The target is a carrier domain-containing protein from Bacillota.

Target sequence: MCSAETPIKTDRVKEDKKVSLEEKLELLEDIMDYDDALKPEMVLADLEEWDSLSTLALAAKVRELYGTNLTSDQILQFETVQDICDYLK

Starting antibody Fv, numbered sequentially along each chain: VH: EVQLVESGGGLVQPGRSLRLSCTASGFTSDLYLMSWVRQAPGKGLEWVAEIINFVGSSHTEYAESVKGRFTISRDDSKSIVYLQMNSLRTEDTALYYCTRLAYDPSAYSSKSGFYLDVWGKGTTVTVSS VL: DIQMTQSPSSVSASVGDRVTITCRASQSIKRHLNWYQQKPGKAPKLLIYAASTLQSGVPSRFSGSGSGTDFTLTISSLQPEDFASYFCQQLSGGPWTFGGGTKVEME

Here is the predicted structure of the unmutated complex.
């Protein structure tokens, strides 16, 4: 009786919510206000744009997207842009 | 109503220490940033230090002029932020404000939406021989 | 550090005057600039954030403009309660530096 597919918004959206690496990099570029393209191998300690405002904005985004809390211990474990991308779902 | 109340200022000799307190009340969020900003007599404003509260821990930053001498911290149980000021110098003489950072995620870009929305009345530190 | 050069350092004005205050950043800070008002003996109060966004409760005679390195705060018709000092602050790169301030005083 149901149609062959439910609307993406209902099913699962959920699902097909897997975010590409490029989408994650673009999200971080906005969070960090980074003028150029971020690359996964960049070291966060070398980026002036990775500062307290960026970490607060990332924590707010994580809470918005996943309903979870980014912790200081997790922030200290991030060494590269790739590490943050790996944390994001 | 959000309120910030500073205390602990005073007159001290160079080389001595003081500890400032900022008592916060009326907060409804557990994700926030608190800062100390100082204003020397007749001068402009200078950001000094900040602490971001995360669940379970916190993260701190300092102005270069105070790094290694000042320590910002918080008491998890009492909604109090501290500024421990060691090795005080005459150029540290100022009115010290405690402030809260607010965030408007709908601003032009994510990072442009930050501003200091709540300020205490300040506490005066005078470093003089 | 990003330096913020604010001018003029003071201005004498009368009620009803148009007052213009400028801040220049030593490098691009995009739109990451806030304006604060400070009356004697009081803590600063936010007027404008993100270069041009008026904080809730701030009168519409205040406006902000600019991006990049050059920014302006304008008071279109000065009121008696507007005699105060005004400061800009950048939040593009730490430390979050302030301009030196502009004192608006009665002529």
């Amino acid at each position: 009786m149901c149609s062959a597919e439910t609307p993406i918004k209902t099913d699962r959206v959920k699902e097909d919510k897997k975010v590409s690496l490029e989408e994650k990099l673009e999200l971080l570029e906005d969070i960090m206000d980074y003028d150029d393209a971020l690359k996964p191998e960049m070291v966060l300690a070398d980026l002036e744009e990775w500062d307290s405002l960026s970490t607060l904005a990332l924590a707010a985004k994580v809470r918005e997207l996943y309903g979870t809390n980014l912790t200081s211990d997790q922030i200290l474990q991030f060494e590269t842009v790739q590490d943050i991308c790996d944390y994001l779902k | 109503e959000v309120q910030l109340v500073e205390s602990g200022g005073g007159l001290v000799q160079p080389g001595r220490s003081l500890r400032l307190s900022c008592t916060a009340s009326g907060f409804t969020s557990d994700l926030y940033l608190m800062s100390w900003v100082r204003q020397a007599p007749g001068k402009g404003l200078e950001w000094v230090a900040e602490i971001i509260n995360f669940v379970g821990s916190s993260h701190t930053e300092y102005a270069e002029s105070v790094k290694g001498r000042f320590t910002i911290s918080r008491d998890d149980s009492k909604s109090i932020v501290y500024l421990q000021m060691n090795s005080l110098r005459t150029e540290d003489t100022a009115l010290y404000y405690c402030t809260r950072l607010a965030y408007d995620p709908s601003a032009y870009s994510s990072k442009s939406g930050f501003y200091l929305d709540v300020w205490g009345k300040g506490t005066t530190v005078t470093v003089s021989s | 550090d990003i330096q913020m050069t604010q001018s003029p350092s003071s201005v004498s004005a009368s009620v009803g005057d148009r007052v213009t205050i400028t801040c220049r950043a030593s490098q691009s800070i995009k739109r990451h600039l806030n304006w604060y008002q400070q009356k004697p003996g009081k803590a600063p109060k936010l007027l404008i954030y993100a270069a041009s966004t008026l904080q809730s409760g701030v009168p519409s005679r205040f406006s902000g403009s600019g991006s990049g390195t050059d920014f302006t705060l304008t008071i279109s018709s000065l009121q008696p309660e507007d005699f105060a000092s005004y400061f800009c602050q950048q939040l593009s790169g730490g430390p979050w530096t302030f301009g030196g301030g502009t004192k608006v005083e009665m002529e």

All structures and binding outcomes here are predictions drawn from modeled complexes, and none is measured.

## Round 1: heavy-chain 31, light-chain 32

Heavy-chain L31->G removes a CDR-H1 leucine resting on target L56, A59 and A60, while light-chain H32->R replaces a CDR-L1 histidine hydrogen-bonded to target D33. Carrying both, the binder is predicted to match the starting sequence, which remains the working design.

The arginine forms a salt bridge with target D33, but the glycine holds no lasting contact. Better charge pairing may offset the lost hydrophobic surface.

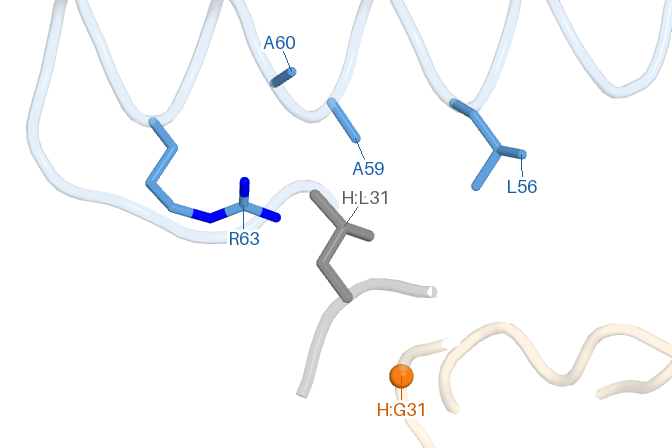
Heavy-chain L31->G, with the old side chain gray, the new residue orange and target L56, A59, A60 and R63 blue. Here and below, any dashes link polar atoms that lie close in one sampled model; only those that persist from model to model count as bonds in the text.

## Round 2: heavy-chain 114

Heavy-chain F114->W enlarges a CDR-H3 ring lying against target L53, L56 and A57. The modeled complex is likely looser than with the working design.

Tryptophan reaches the same residues, while light-chain W96 loses touch with target D51. The bulkier ring may crowd a patch that phenylalanine already covers.

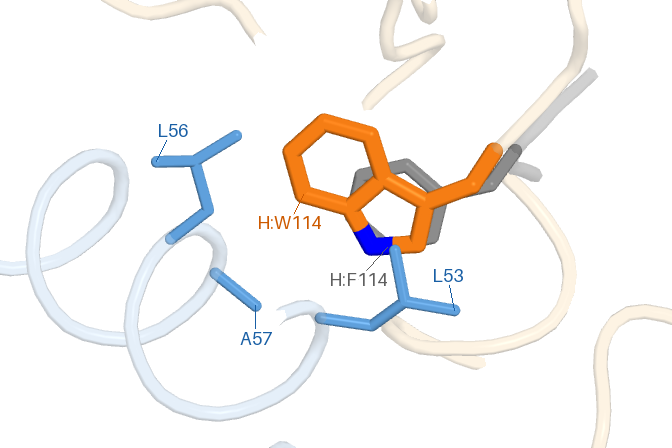
Heavy-chain F114->W beside target L53, L56 and A57.

## Round 3: heavy-chain 110, light-chain 92

Heavy-chain S110->D alters a CDR-H3 serine that hydrogen-bonds to target D30 and touches I31; light-chain S92->D alters a CDR-L3 serine grazing target D51. The prediction is a looser binder than the working design.

The heavy-chain aspartate only brushes target D30, and the light-chain one finds no steady partner. The binder shifts, and heavy-chain D30 trades its salt bridge with target R63 for hydrogen bonds to target S72. Both new carboxylates are introduced near target acids, so repulsion is plausible.

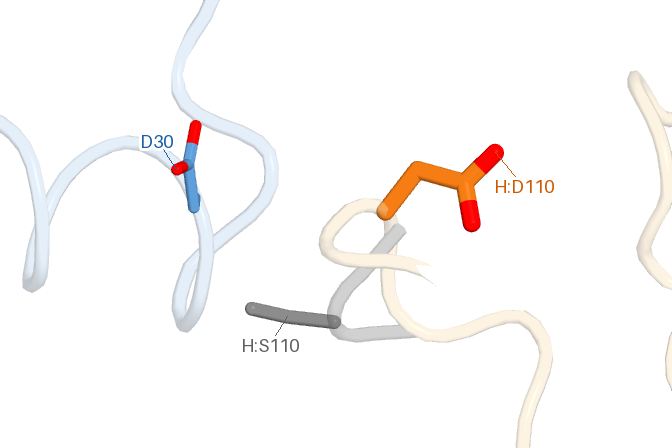
Heavy-chain S110->D near target D30, with the old binder laid onto the new pose.

## Round 4: heavy-chain 111, light-chain 32

Heavy-chain K111->I accompanies light-chain H32->Y. The CDR-H3 lysine forms a salt bridge with target D51, bonds to the target's E49 backbone and touches its M32, D33 and L53; the histidine bonds to target D33. For predicted binding, the pair is detrimental.

Tyrosine preserves the histidine's hydrogen bond, but isoleucine retains only target L53. Losing a positive charge on this acidic surface is the likelier cause, though neither mutation is tested alone.

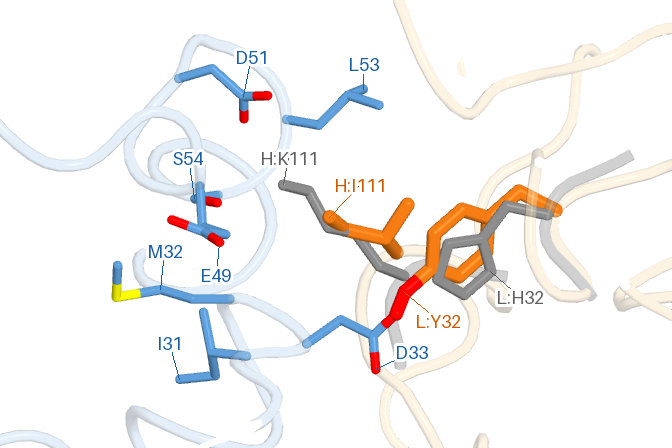
Heavy-chain K111->I and light-chain H32->Y among target M32, D33, E49, D51 and L53.

## Round 5: heavy-chain 31 and 114

Heavy-chain L31->W enlarges the residue on target L56, A59 and A60, while heavy-chain F114->V shrinks the one on target L53, L56 and A57. In the working design, the pair seems unfavorable to predicted binding.

The variant cannot be placed reliably on the target, so contacts offer no explanation.

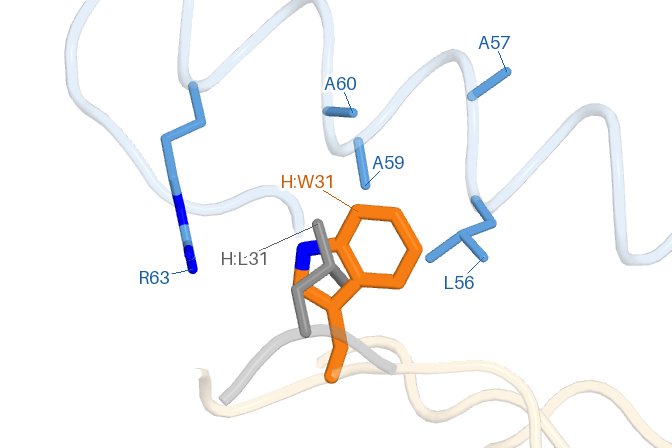
Heavy-chain L31->W laid onto the earlier design's pose, near target L56, A59, A60 and R63.

## Round 6: heavy-chain 103

Heavy-chain Y103->N shortens a CDR-H3 residue that only skims target A57 and A60. With it in place, the binder is expected to bind better, and it becomes the working design.

Asparagine settles against target A60 and the binder repositions. Heavy-chain L33 meets target L56, and heavy-chain D30 leaves target R63 to hydrogen-bond with the backbone and side chain of target S72. A compact polar residue may fit more easily beside this helix. The switch to target S72 is not sufficient by itself, since round 3 also has it.

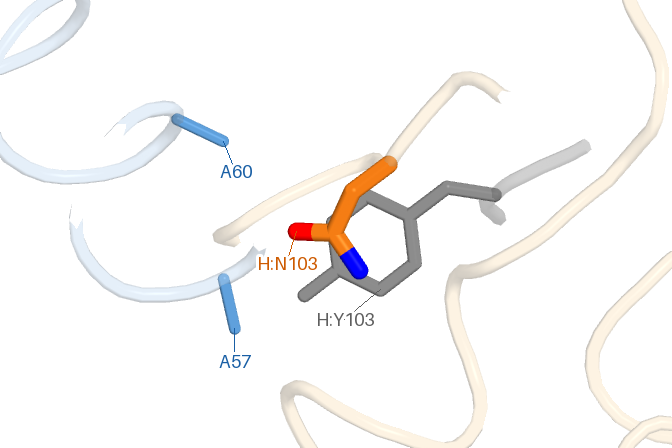
Heavy-chain Y103->N beside target A57 and A60.

## Round 7: heavy-chain 109

Heavy-chain S109->Y replaces a CDR-H3 serine in glancing contact with target D30. Carrying it, the binder forms a weaker predicted interaction than the working design.

Tyrosine lies against target A60, K61 and E64, but the pose moves and heavy-chain D30 returns from target S72 to R63. Accommodating the ring apparently costs more than its contacts repay.

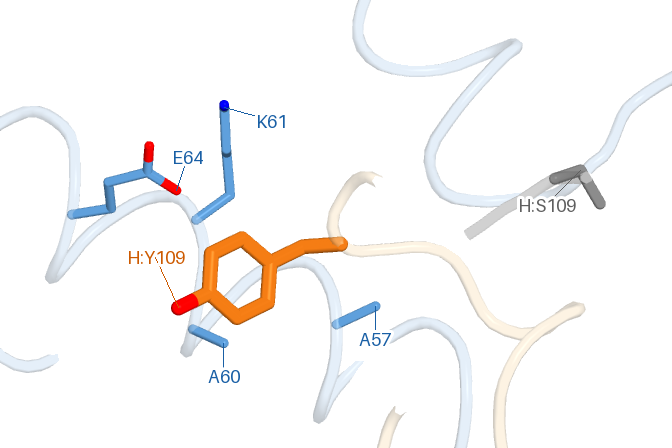
Heavy-chain S109->Y near target A57, A60, K61 and E64, with the old binder laid onto the new pose.

## Round 8: heavy-chain 33 and 52

Heavy-chain L33->V in CDR-H1 joins heavy-chain I52->F in CDR-H2. Both old residues touch target L56, and the isoleucine also meets target S52. The modeled complex is likely far looser than with the working design.

Both replacements keep target L56, but phenylalanine misses target S52 and the shifted binder loses its hydrogen bonds to target S72. The ring may be too large here, though the valine could share responsibility.

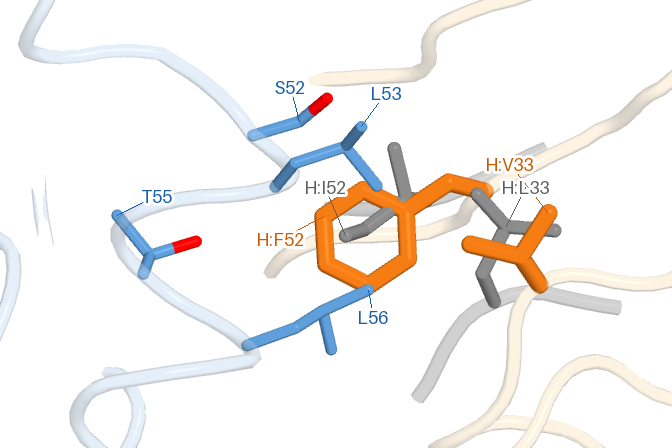
Heavy-chain I52->F and L33->V with target S52, L53, T55 and L56.

## Round 9: heavy-chain 103 and 109

Heavy-chain N103->L changes the residue against target A60, and heavy-chain S109->G removes the side chain grazing target D30. The computed outcome is a far looser binder.

Leucine contacts target A57 instead, and glycine makes a backbone-to-backbone hydrogen bond with target I31. The binder moves and gives up its bonds to target S72. Lost polarity or added flexibility could be rearranging CDR-H3.

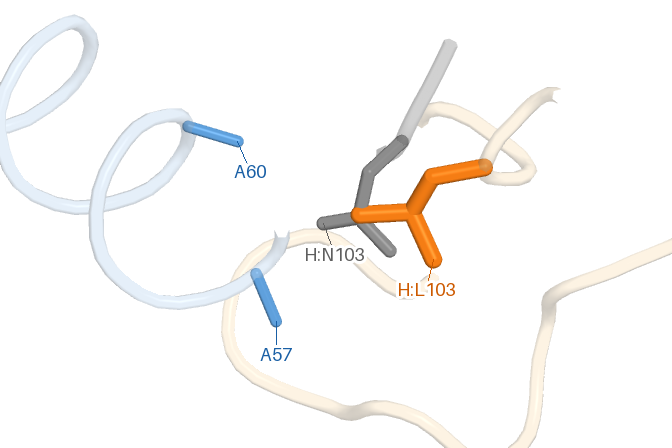
Heavy-chain N103->L beside target A57 and A60.

## Round 10: heavy-chain 31

Heavy-chain L31->G now comes alone, in a pose where the leucine nestles against target L70, T71 and S72. For binding to the target, it is predicted to be detrimental.

Glycine merely brushes target L56, and neighboring heavy-chain D30 loses its hydrogen bonds to target S72. The leucine probably both covers this loop and steadies its neighbor. Round 1 differs in pose and includes a light-chain mutation, either of which may explain the tolerance there.

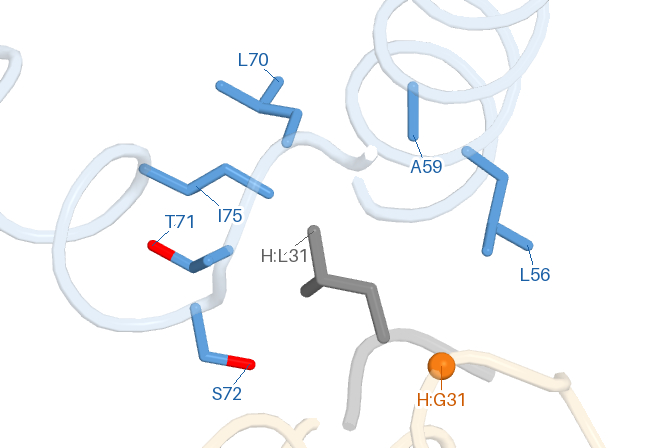
Heavy-chain L31->G with target L56, L70, T71, S72 and I75.

## Round 11: heavy-chain 29 and 108

Heavy-chain S29->L changes a CDR-H1 serine at the fringe of target R63, N69 and L70; heavy-chain Y108->P changes a CDR-H3 tyrosine with no stable target contact. Together they seem favorable to predicted binding, and both enter the working design.

Neither new residue holds on to the target, so contacts do not explain the gain. Proline might restrict the loop helpfully, but its effect is not isolated.

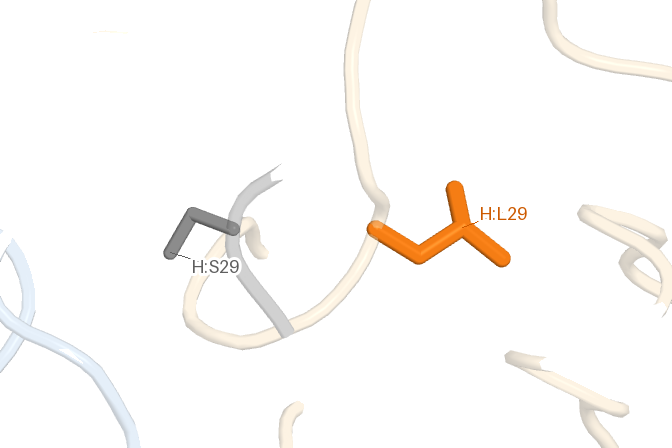
Heavy-chain S29->L, with the old binder laid onto the new pose and no target residue close enough to draw.

## Round 12: heavy-chain 31 and 105

Heavy-chain L31->F is paired with heavy-chain P105->F. The leucine touches target L70, T71, S72 and I75; the CDR-H3 proline sits against target A60, K61 and E64, its backbone hydrogen-bonded to that lysine. With both in place, the binder is expected to bind far worse.

In the shifted pose, heavy-chain F31 meets target N69 and L70, and heavy-chain F105 meets target A57 and A60. The hydrogen bonds to target K61 and S72 disappear, suggesting that one or both rings displace their loops.

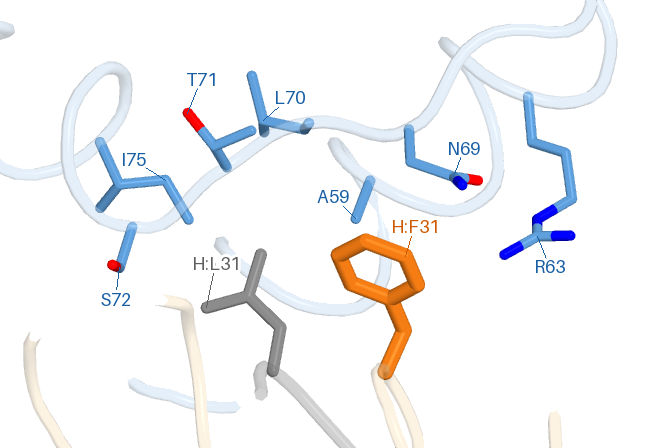
Heavy-chain L31->F near target N69, L70, T71, S72 and I75.

## Round 13: heavy-chain 105 and 114

Heavy-chain P105->Q replaces the proline on target A60, K61 and E64, and heavy-chain F114->W replaces the ring on target L53 and L56. Carrying these, the binder forms a far weaker predicted interaction than the working design.

Tryptophan extends to target A57 and A60, but glutamine scarcely reaches the helix, and the pose shifts. Since tryptophan alone is unfavorable in round 2, its bulk may compound the loss of the proline's fit.

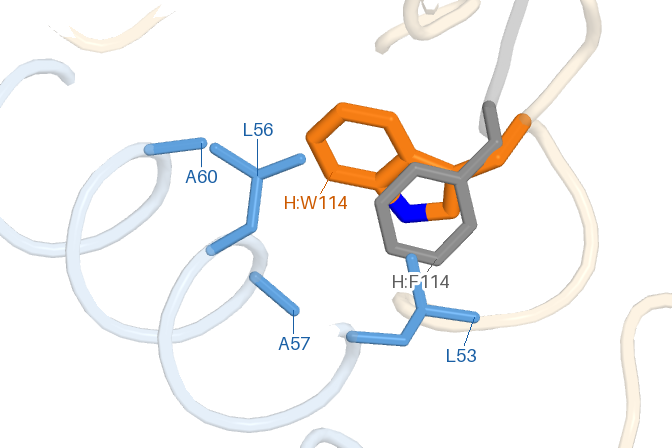
Heavy-chain F114->W against target L53, L56, A57 and A60.

## Round 14: heavy-chain 52 and 112

Heavy-chain I52->V trims the residue touching target S52, and heavy-chain S112->E adds charge at a CDR-H3 position without a steady target partner. The modeled complex is likely tighter, and both mutations join the working design.

Valine keeps target S52, glutamate stays unengaged, and heavy-chain Y32 gains a hydrogen bond to target R63. A subtle loop adjustment may allow that bond, but neither mutation can be credited alone.

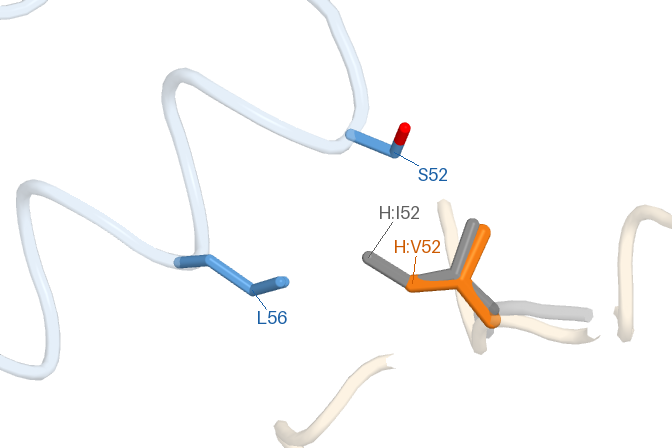
Heavy-chain I52->V beside target S52 and L56.

## Round 15: heavy-chain 31 and 106

Heavy-chain L31->G removes the leucine on target L70, T71, S72 and I75, while heavy-chain S106->T enlarges a CDR-H3 serine just reaching target E64. The prediction is looser binding than with the working design.

Threonine makes firmer contact with target E64, but glycine only grazes target L56. Heavy-chain D30 loses its bond to the target S72 backbone, and heavy-chain Y32 its bond to target R63. As in round 10, the missing leucine is the probable cause.

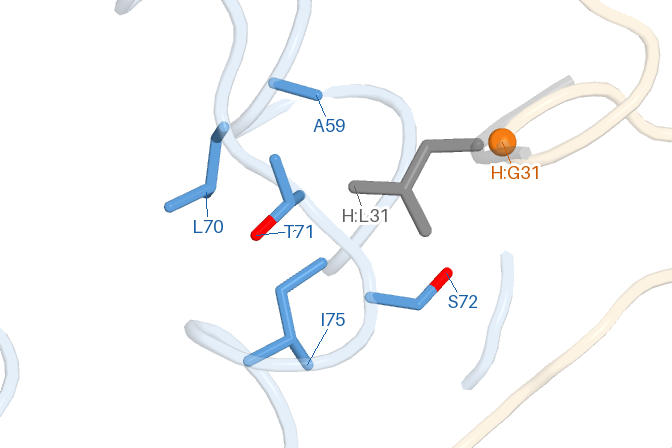
Heavy-chain L31->G with target A59, L70, T71, S72 and I75.

## The final design and what the target favors

The best design comes from round 14 and is predicted to bind far better than the start. It carries heavy-chain S29->L, I52->V, Y103->N, Y108->P and S112->E, of which only Y103->N is tested alone.

Final sequence: VH: EVQLVESGGGLVQPGRSLRLSCTASGFTLDLYLMSWVRQAPGKGLEWVAEIVNFVGSSHTEYAESVKGRFTISRDDSKSIVYLQMNSLRTEDTALYYCTRLANDPSAPSSKEGFYLDVWGKGTTVTVSS VL: DIQMTQSPSSVSASVGDRVTITCRASQSIKRHLNWYQQKPGKAPKLLIYAASTLQSGVPSRFSGSGSGTDFTLTISSLQPEDFASYFCQQLSGGPWTFGGGTKVEME

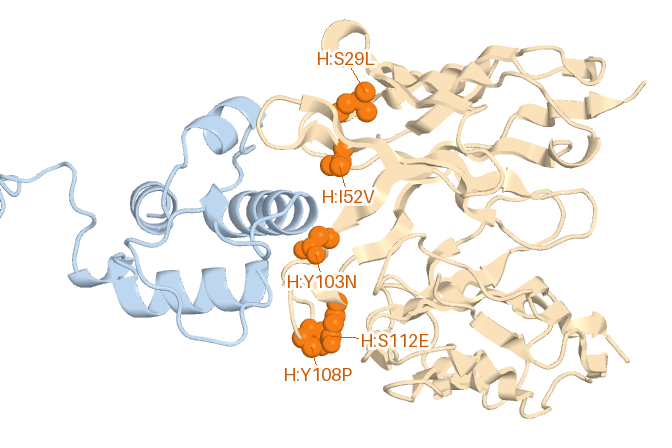
The final complex, with the target pale blue, the binder pale orange and side chains that differ from the start as orange spheres.

Along the target helix from S52 to E64, the predictions favor closely fitting side chains: a compact polar residue at heavy-chain 103, proline at 105, phenylalanine at 114 and a small aliphatic residue at 52. Heavy-chain F54 adds aromatic contact around target W50 and T55, as light-chain W96 does at target L53.

Around target L70 to I75, they favor leucine at heavy-chain 31, flanked by heavy-chain D30 bonding to target S72 and heavy-chain Y32 bonding to target R63. Every unfavorable variant after round 6 loses the bond to the target S72 backbone. On the acidic surface, they favor heavy-chain K111 opposite target D51 and a neutral hydrogen-bond donor, heavy-chain S110, opposite target D30.

The predictions argue against glycine at heavy-chain 31 in the final pose, tyrosine at 109 and tryptophan at 114. Paired mutations also caution against aromatic rings at heavy-chain 31, 52 and 105, and against acids facing target acids. Extra local contact tends not to pay when it disturbs the rest of the interface.